A binder to this site on the acyl carrier protein of Paenibacillus has to cover exposed hydrophobic side chains while accommodating the charged, mostly acidic residues around them. The structures and binding effects described here, however plausible, were computed and not measured.

The target sequence was: MDNELKQKVIEIVMTVTKLEKTPAEQEILPIDSFASVAIIVKLEDDFSIMFDDKDLVLDNFLSIGSIVNMVTEKKSLVS

The starting 78-residue minibinder was: SSRLEALGATPEDQRTMMKILREVLRTAIDENHSLEESRAMLEKLFKDNGISPAITEVVLEALEVYYVIFVLEHRARQ

Co-folded model of the target and the binder:
């Protein structure tokens, strides 16, 4: 796992959620579908990737771990 | 979410709203839209897709929050 990638994901999540402490990697994040869209746009911009329309579902962004997995997968496709 | 369901938004409507919100935020970043331009774009796209004014107002509130957090921060880092 790329620790720099994970730290960028954490920064984005903390900004959106306003949490005082970093959640555990598998902890369910307090975000709704609009928060997930904002996270998606920021991830696309920061990592120069594009999520497909099918990826625009809350279930894919429930935790830091889920987000890291999605970004990692999309980065491998973009090369 | 539960606010949107109370206003009668179907799952298809919610998917459409997520896609439009994504496009509006993405355009704001890529083309340096003002908040006013971003709101106008969202209102037009929601109207074109038959989304009610009540639902539109809920999503405009979200747009304003995320515009400030991400669009303005992006520009500050440029």
């Amino acid at each position: 796992m790329d620790n720099e990638l994970k730290q960028k994901v954490i920064e984005i999540v903390m900004t959106v959620t306003k949490l005082e402490k970093t959640p555990a990697e598998q902890e369910i994040l307090p975000i709704d579908s609009f928060a997930s869209v904002a996270i998606i746009v920021k991830l696309e911009d920061d990592f120069s990737i594009m999520f497909d329309d099918k990826d625009l579902v809350l279930d894919n962004f429930l935790s830091i771990g889920s987000i890291v997995n999605m970004v990692t997968e999309k980065k491998s496709l973009v090369s | 979410s539960s606010r949107l369901e109370a206003l009668g938004a179907t799952p298809e409507d919610q998917r459409t709203m997520m896609k439009i919100l994504r496009e509006v935020l993405r355009t704001a970043i890529d083309e340096n839209h003002s908040l006013e331009e971003s709101r106008a774009m969202l209102e037009k796209l929601f109207k074109d897709n038959g989304i009610s004014p009540a639902i539109t107002e809920v999503v405009l509130e979200a747009l304003e929050v995320y515009y400030v957090i991400f669009v303005l921060e992006h520009r500050a880092r440029q």

Binder helices 2 and 4 formed most of the interface. Each variant carried mutations made in the incumbent, the best design to that point.

In the F70→Y variant, predicted recognition of the target was poorer than in the starting design. On helix 4, phenylalanine had lain against target V16, A38 and K42, whereas tyrosine kept only K42. The hydroxyl probably suited this largely apolar patch badly.

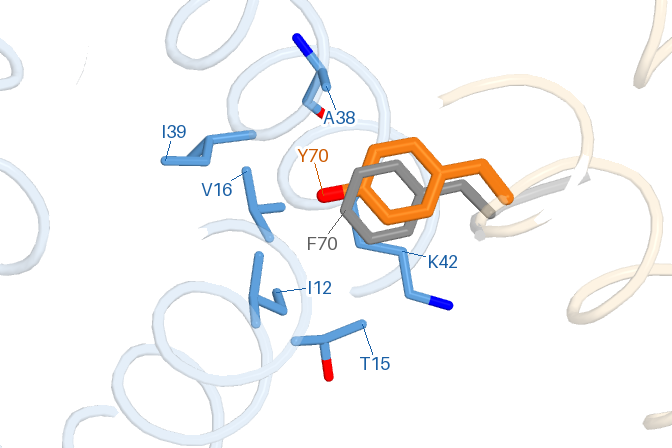
F70→Y near target V16, A38 and K42, with the old side chain gray, the new orange and target residues blue. Each close-up shows one of several predicted models, with close polar atoms joined by dashes; only those that persist from model to model count as bonds in the text.

For R15→H + M18→I, the computed verdict was a loss. On helix 2, histidine engaged target L56 more fully, and isoleucine retained target S33 and V37. Binder R22, however, lost its salt bridge to target D53.

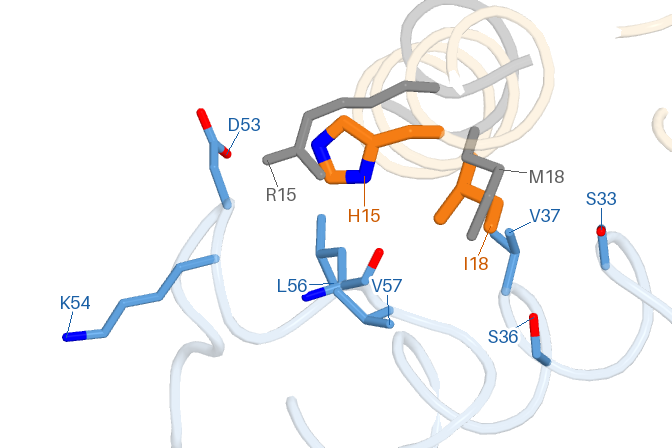
R15→H + M18→I near target S33, V37 and L56.

When binding was modelled for R22→M + L25→D, the result was a large loss. Binder R22 had bridged target E44 and D53, and L25 had covered target V41. No reliable complex emerged, plausibly because a cation was removed near acids and a carboxylate placed against valine.

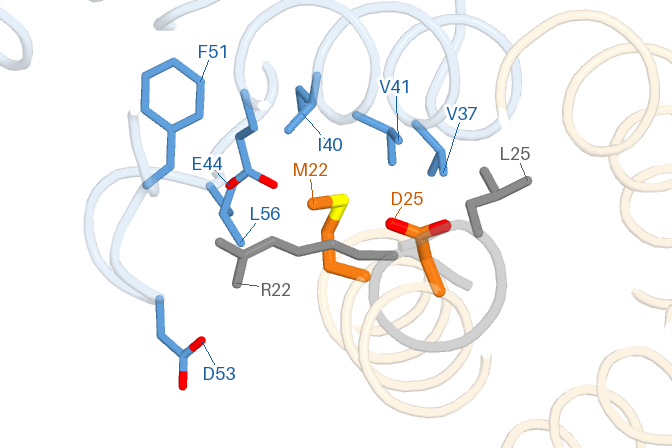
R22→M + L25→D near target V41, E44 and D53.

L4→Y + L25→A was predicted to render the binder less potent. Position 4, on helix 1, shifted from target F34 to D32, while alanine scarcely reached target V41. Reduced hydrophobic coverage was a likely cause, although polar contacts also disappeared elsewhere.

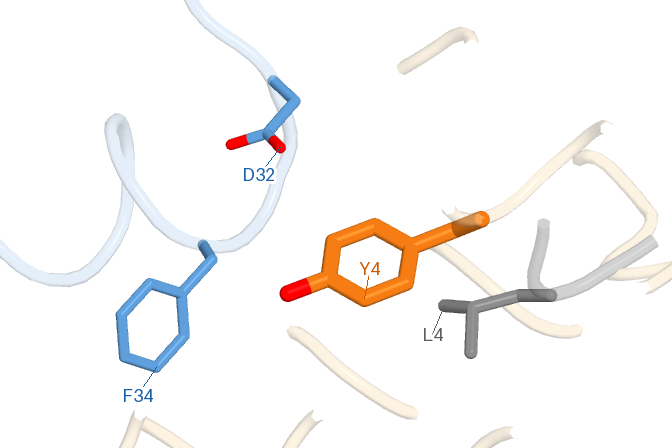
L4→Y near target D32 and F34.

In the M18→L variant, modelled recognition was about equal to the incumbent's. Leucine, similarly hydrophobic, preserved contact with target S33 and V37 and added F34, without evident benefit.

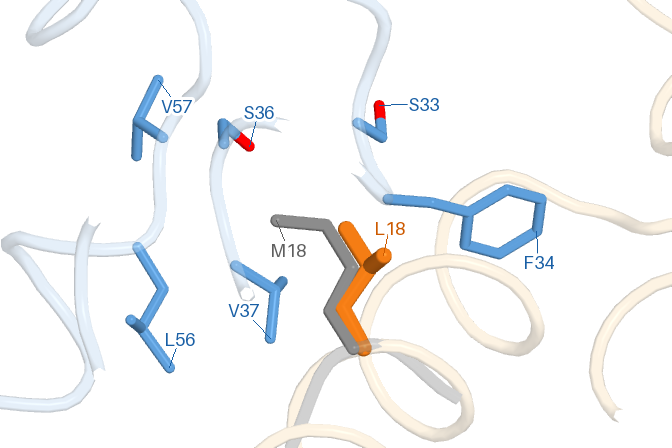
M18→L near target S33, F34 and V37.

The predicted verdict on R22→W + L25→R was a heavy loss. The binder could not be placed with confidence, but tryptophan cannot replace arginine's salt bridges, and the new arginine presumably matched target V41 poorly.

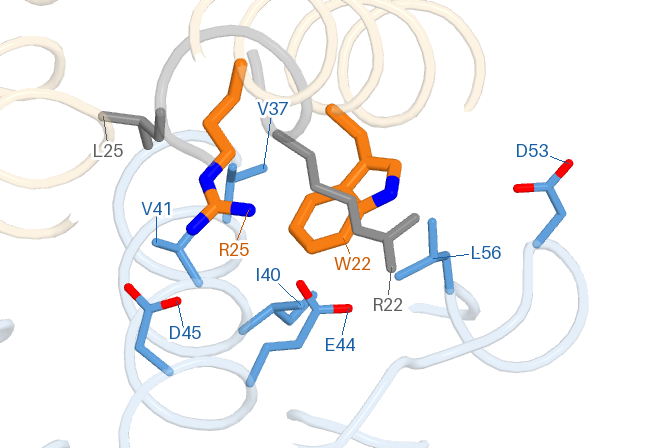
R22→W + L25→R near target V41, E44 and D53.

Binding computed for R22→W + R26→F fell far below the incumbent's. Both helix 2 arginines had paired with target E44, so the aromatic replacements probably deprived that acid of its partners. No dependable structure was available to confirm this.

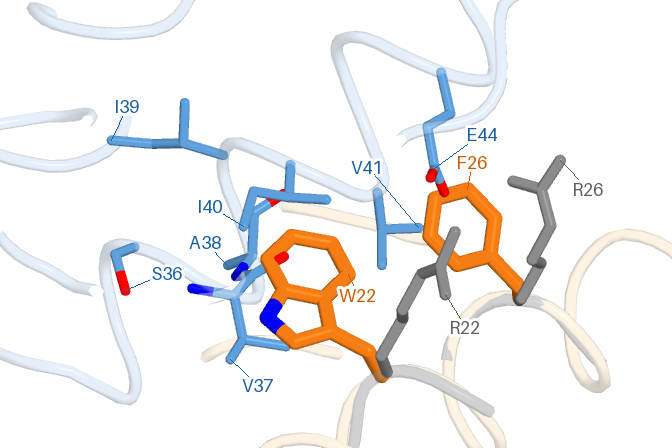
R22→W + R26→F, laid onto the earlier design's pose, near target V37, V41 and E44.

K19→E + V59→M was expected to leave the binder far less potent. The helix 2 lysine had paired with target D53, and the helix 4 valine had rested against target F34. Repulsion between glutamate and aspartate was plausible, but the new geometry was uncertain and neither mutation was isolated.

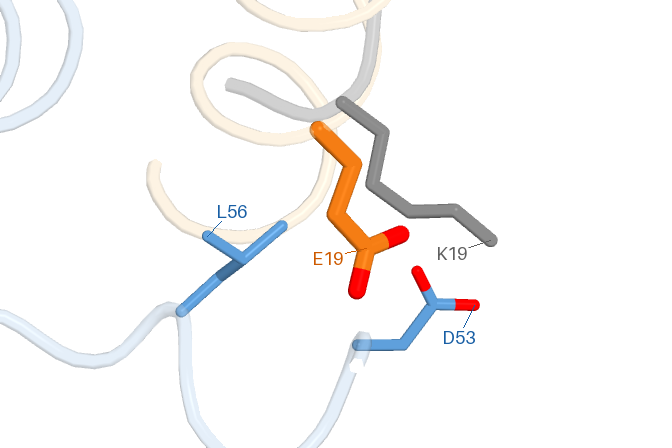
K19→E near target D53 and L56.

With R22→M alone, predicted recognition was poorer. Methionine retained the packing against target V41 and L56 but surrendered the salt bridges to E44 and D53 and the hydrogen bond to the F51 backbone. Binder R26 took over that backbone bond, suggesting that the missing charge mattered.

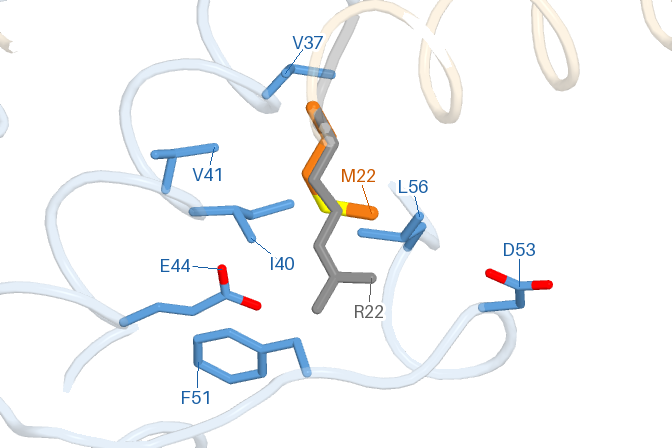
R22→M near target E44, F51 and D53.

For K19→R + I29→Y, the modelled verdict was neutral. Arginine lost the salt bridge to target D53, while tyrosine, further along helix 2, settled against target V41 and D45, which isoleucine had only grazed. The effects may have been small or offsetting.

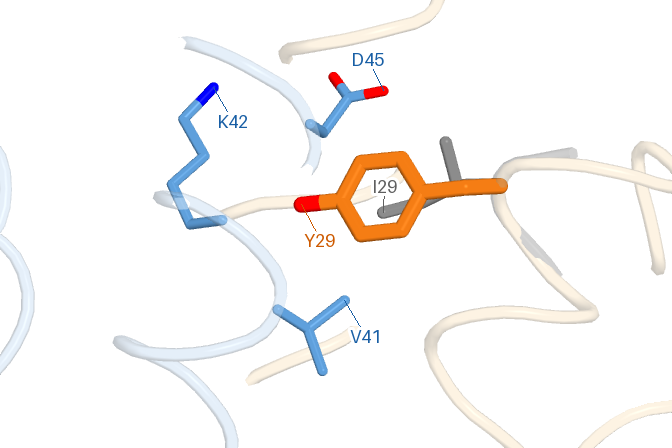
I29→Y near target V41, K42 and D45.

Binding predicted for R26→Y + I69→T was roughly at parity with the incumbent's. Tyrosine exchanged the salt bridge to target E44 for a hydrogen bond, and contact with M50 for V41. On helix 4, threonine's backbone bonded to target K42. The starting design remained the incumbent.

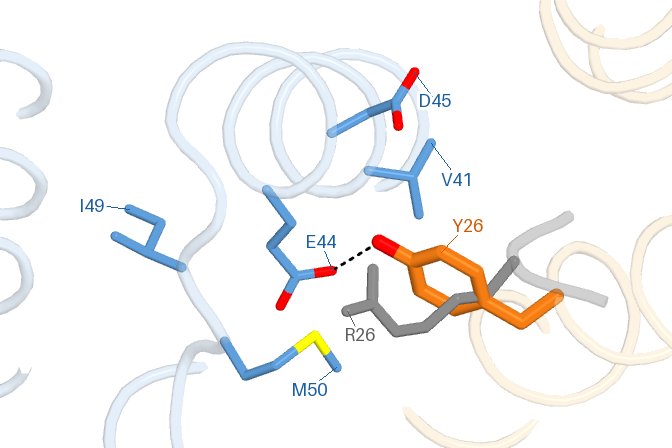
R26→Y near target V41, E44 and M50.

L21→E + V59→Q was predicted to make the binder more potent, and became the incumbent. Glutamate, on helix 2, kept leucine's contacts with target F34 and V37, and glutamine stayed against F34, presumably both through their methylene groups. Binder L25 and L63 now met that ring as L4 left it. This repacking may explain the gain, which belonged to the pair.

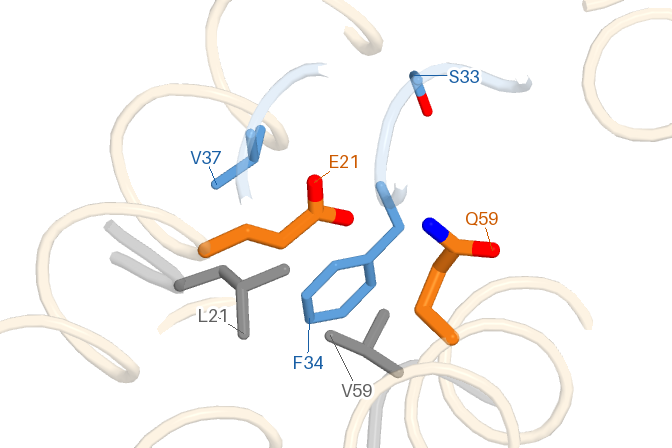
L21→E + V59→Q near target S33, F34 and V37.

In the F70→V variant, computed recognition was greatly improved, and the mutation was carried forward. The incumbent's phenylalanine touched only target K42, whereas valine fitted against A38, V41 and K42. Binder I69 gained target V16 and a backbone hydrogen bond to K42. The smaller side chain probably let helix 4 seat more closely.

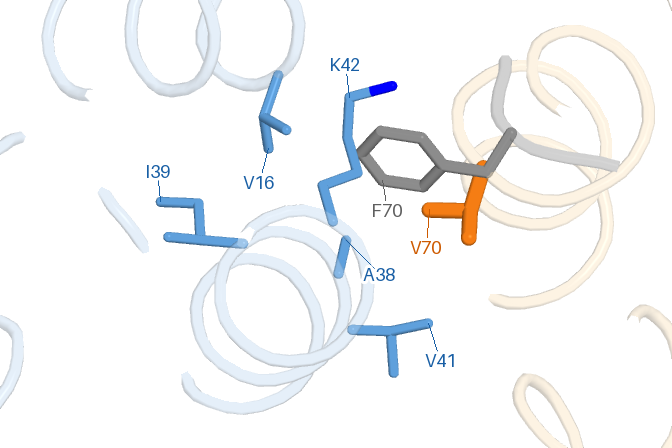
F70→V near target A38, V41 and K42.

The predicted verdict on K19→R was neutral. Arginine stayed against target D53 without lysine's salt bridge, suggesting that this ion pair contributed little.

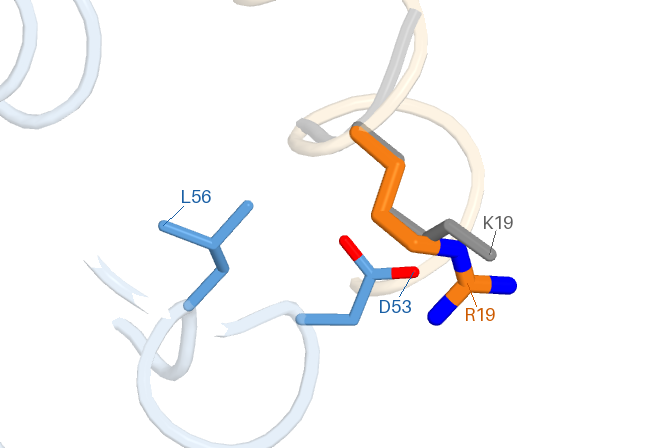
K19→R near target D53 and L56.

When binding was modelled for V70→Y, the result was a loss. Tyrosine gained a hydrogen bond to target D45 but relinquished A38, and binder I69 and H74 lost their bonds to target K42 and D45, respectively. An aromatic ring again appeared too bulky here.

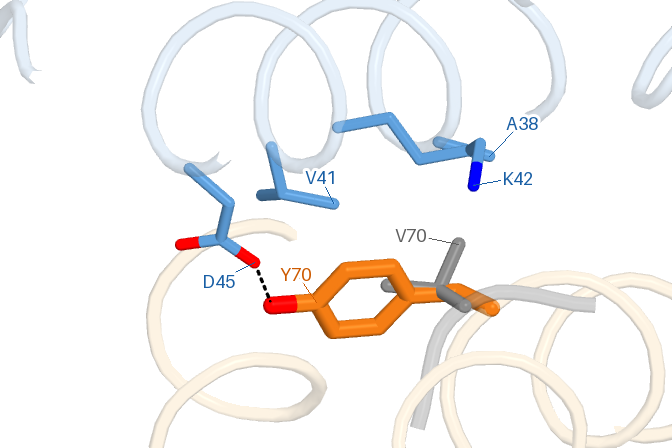
V70→Y near target A38, V41, K42 and D45.

T16→I + E43→R was expected to leave the binder about equally potent. These positions, on helices 2 and 3, made no persistent contact with the target before or after mutation.

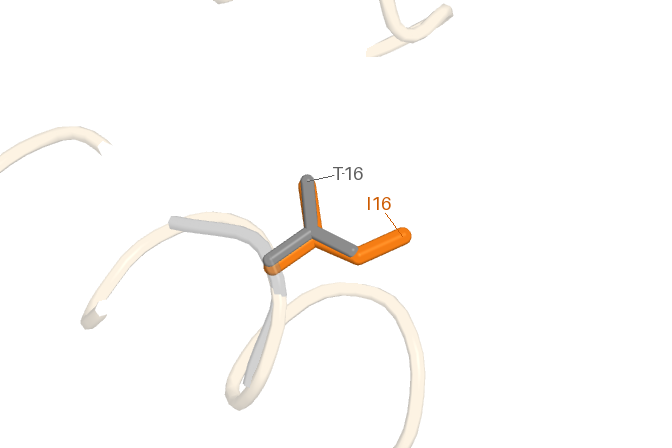
T16→I, with no target residue close enough to be drawn.

In the R15→H + K19→I variant, predicted recognition was improved, and both mutations were retained. Arginine had merely brushed target V57, whereas histidine lay against K54 and L56 and hydrogen-bonded to the L56 backbone. Isoleucine gave up the salt bridge but touched target D53 and L56. Better coverage of this stretch was a likely cause, although R15→H had earlier appeared in a losing pair and could not be credited alone.

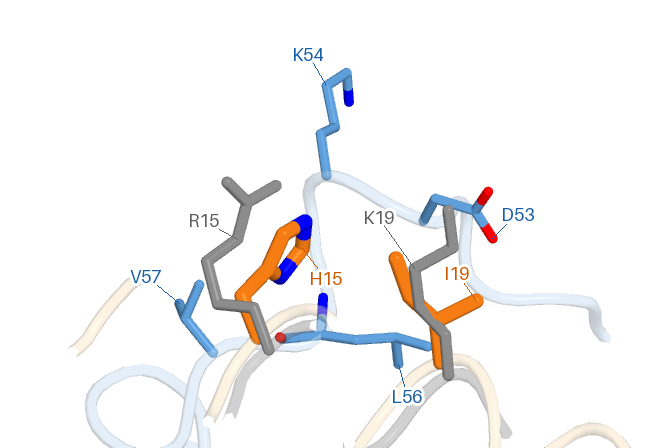
R15→H + K19→I near target D53, K54 and L56.

For R22→K + E73→D, the computed verdict was neutral, and the incumbent stood. Lysine kept the salt bridge to target E44, lost the bonds to D53 and F51, and reached I40. On helix 4, aspartate maintained the pairing with target K42. Conserving the charges apparently sufficed.

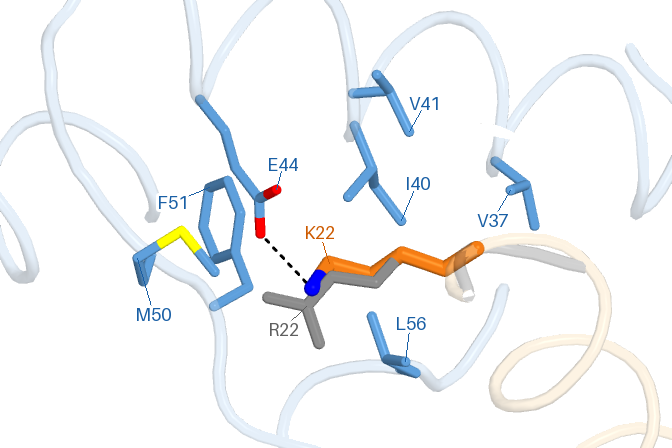
R22→K near target I40, E44 and L56.

The best design overall combined R15→H + K19→I + L21→E + V59→Q + F70→V and had a confidently modelled interface. It was predicted to bind far better than the start, and its sequence was: SSRLEALGATPEDQHTMMIIEREVLRTAIDENHSLEESRAMLEKLFKDNGISPAITEVQLEALEVYYVIVVLEHRARQ

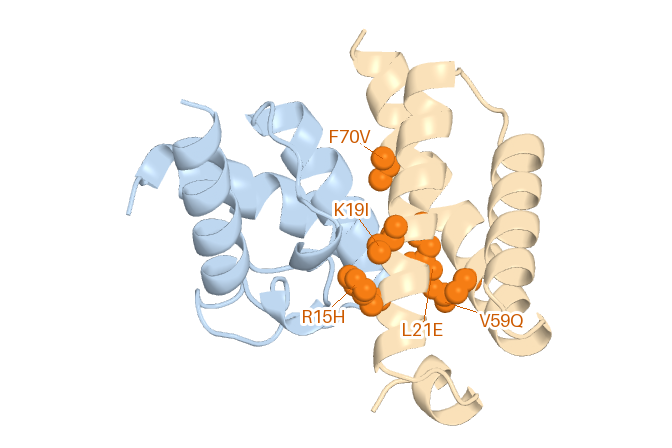
The final complex, with the target pale blue, the binder pale orange and side chains differing from the start as orange spheres.

Taken together, the predictions favored a binder that covered target F34, V37, A38 and V41 with mainly hydrophobic side chains, including its own M18, L25, L63 and Y66. The clearest preference was for compact valine over an aromatic ring at binder position 70. Glutamate at 21 with glutamine at 59 was favored beside target F34, as was histidine at 15 with isoleucine at 19 beside target L56. Binder position 22 called for a positive charge facing target E44, while an acid at 73 complemented target K42. The changes to avoid were uncharged residues at binder position 22, bulk at 70 and, on the evidence of paired mutations only, small or charged residues at 25 and an acid at 19.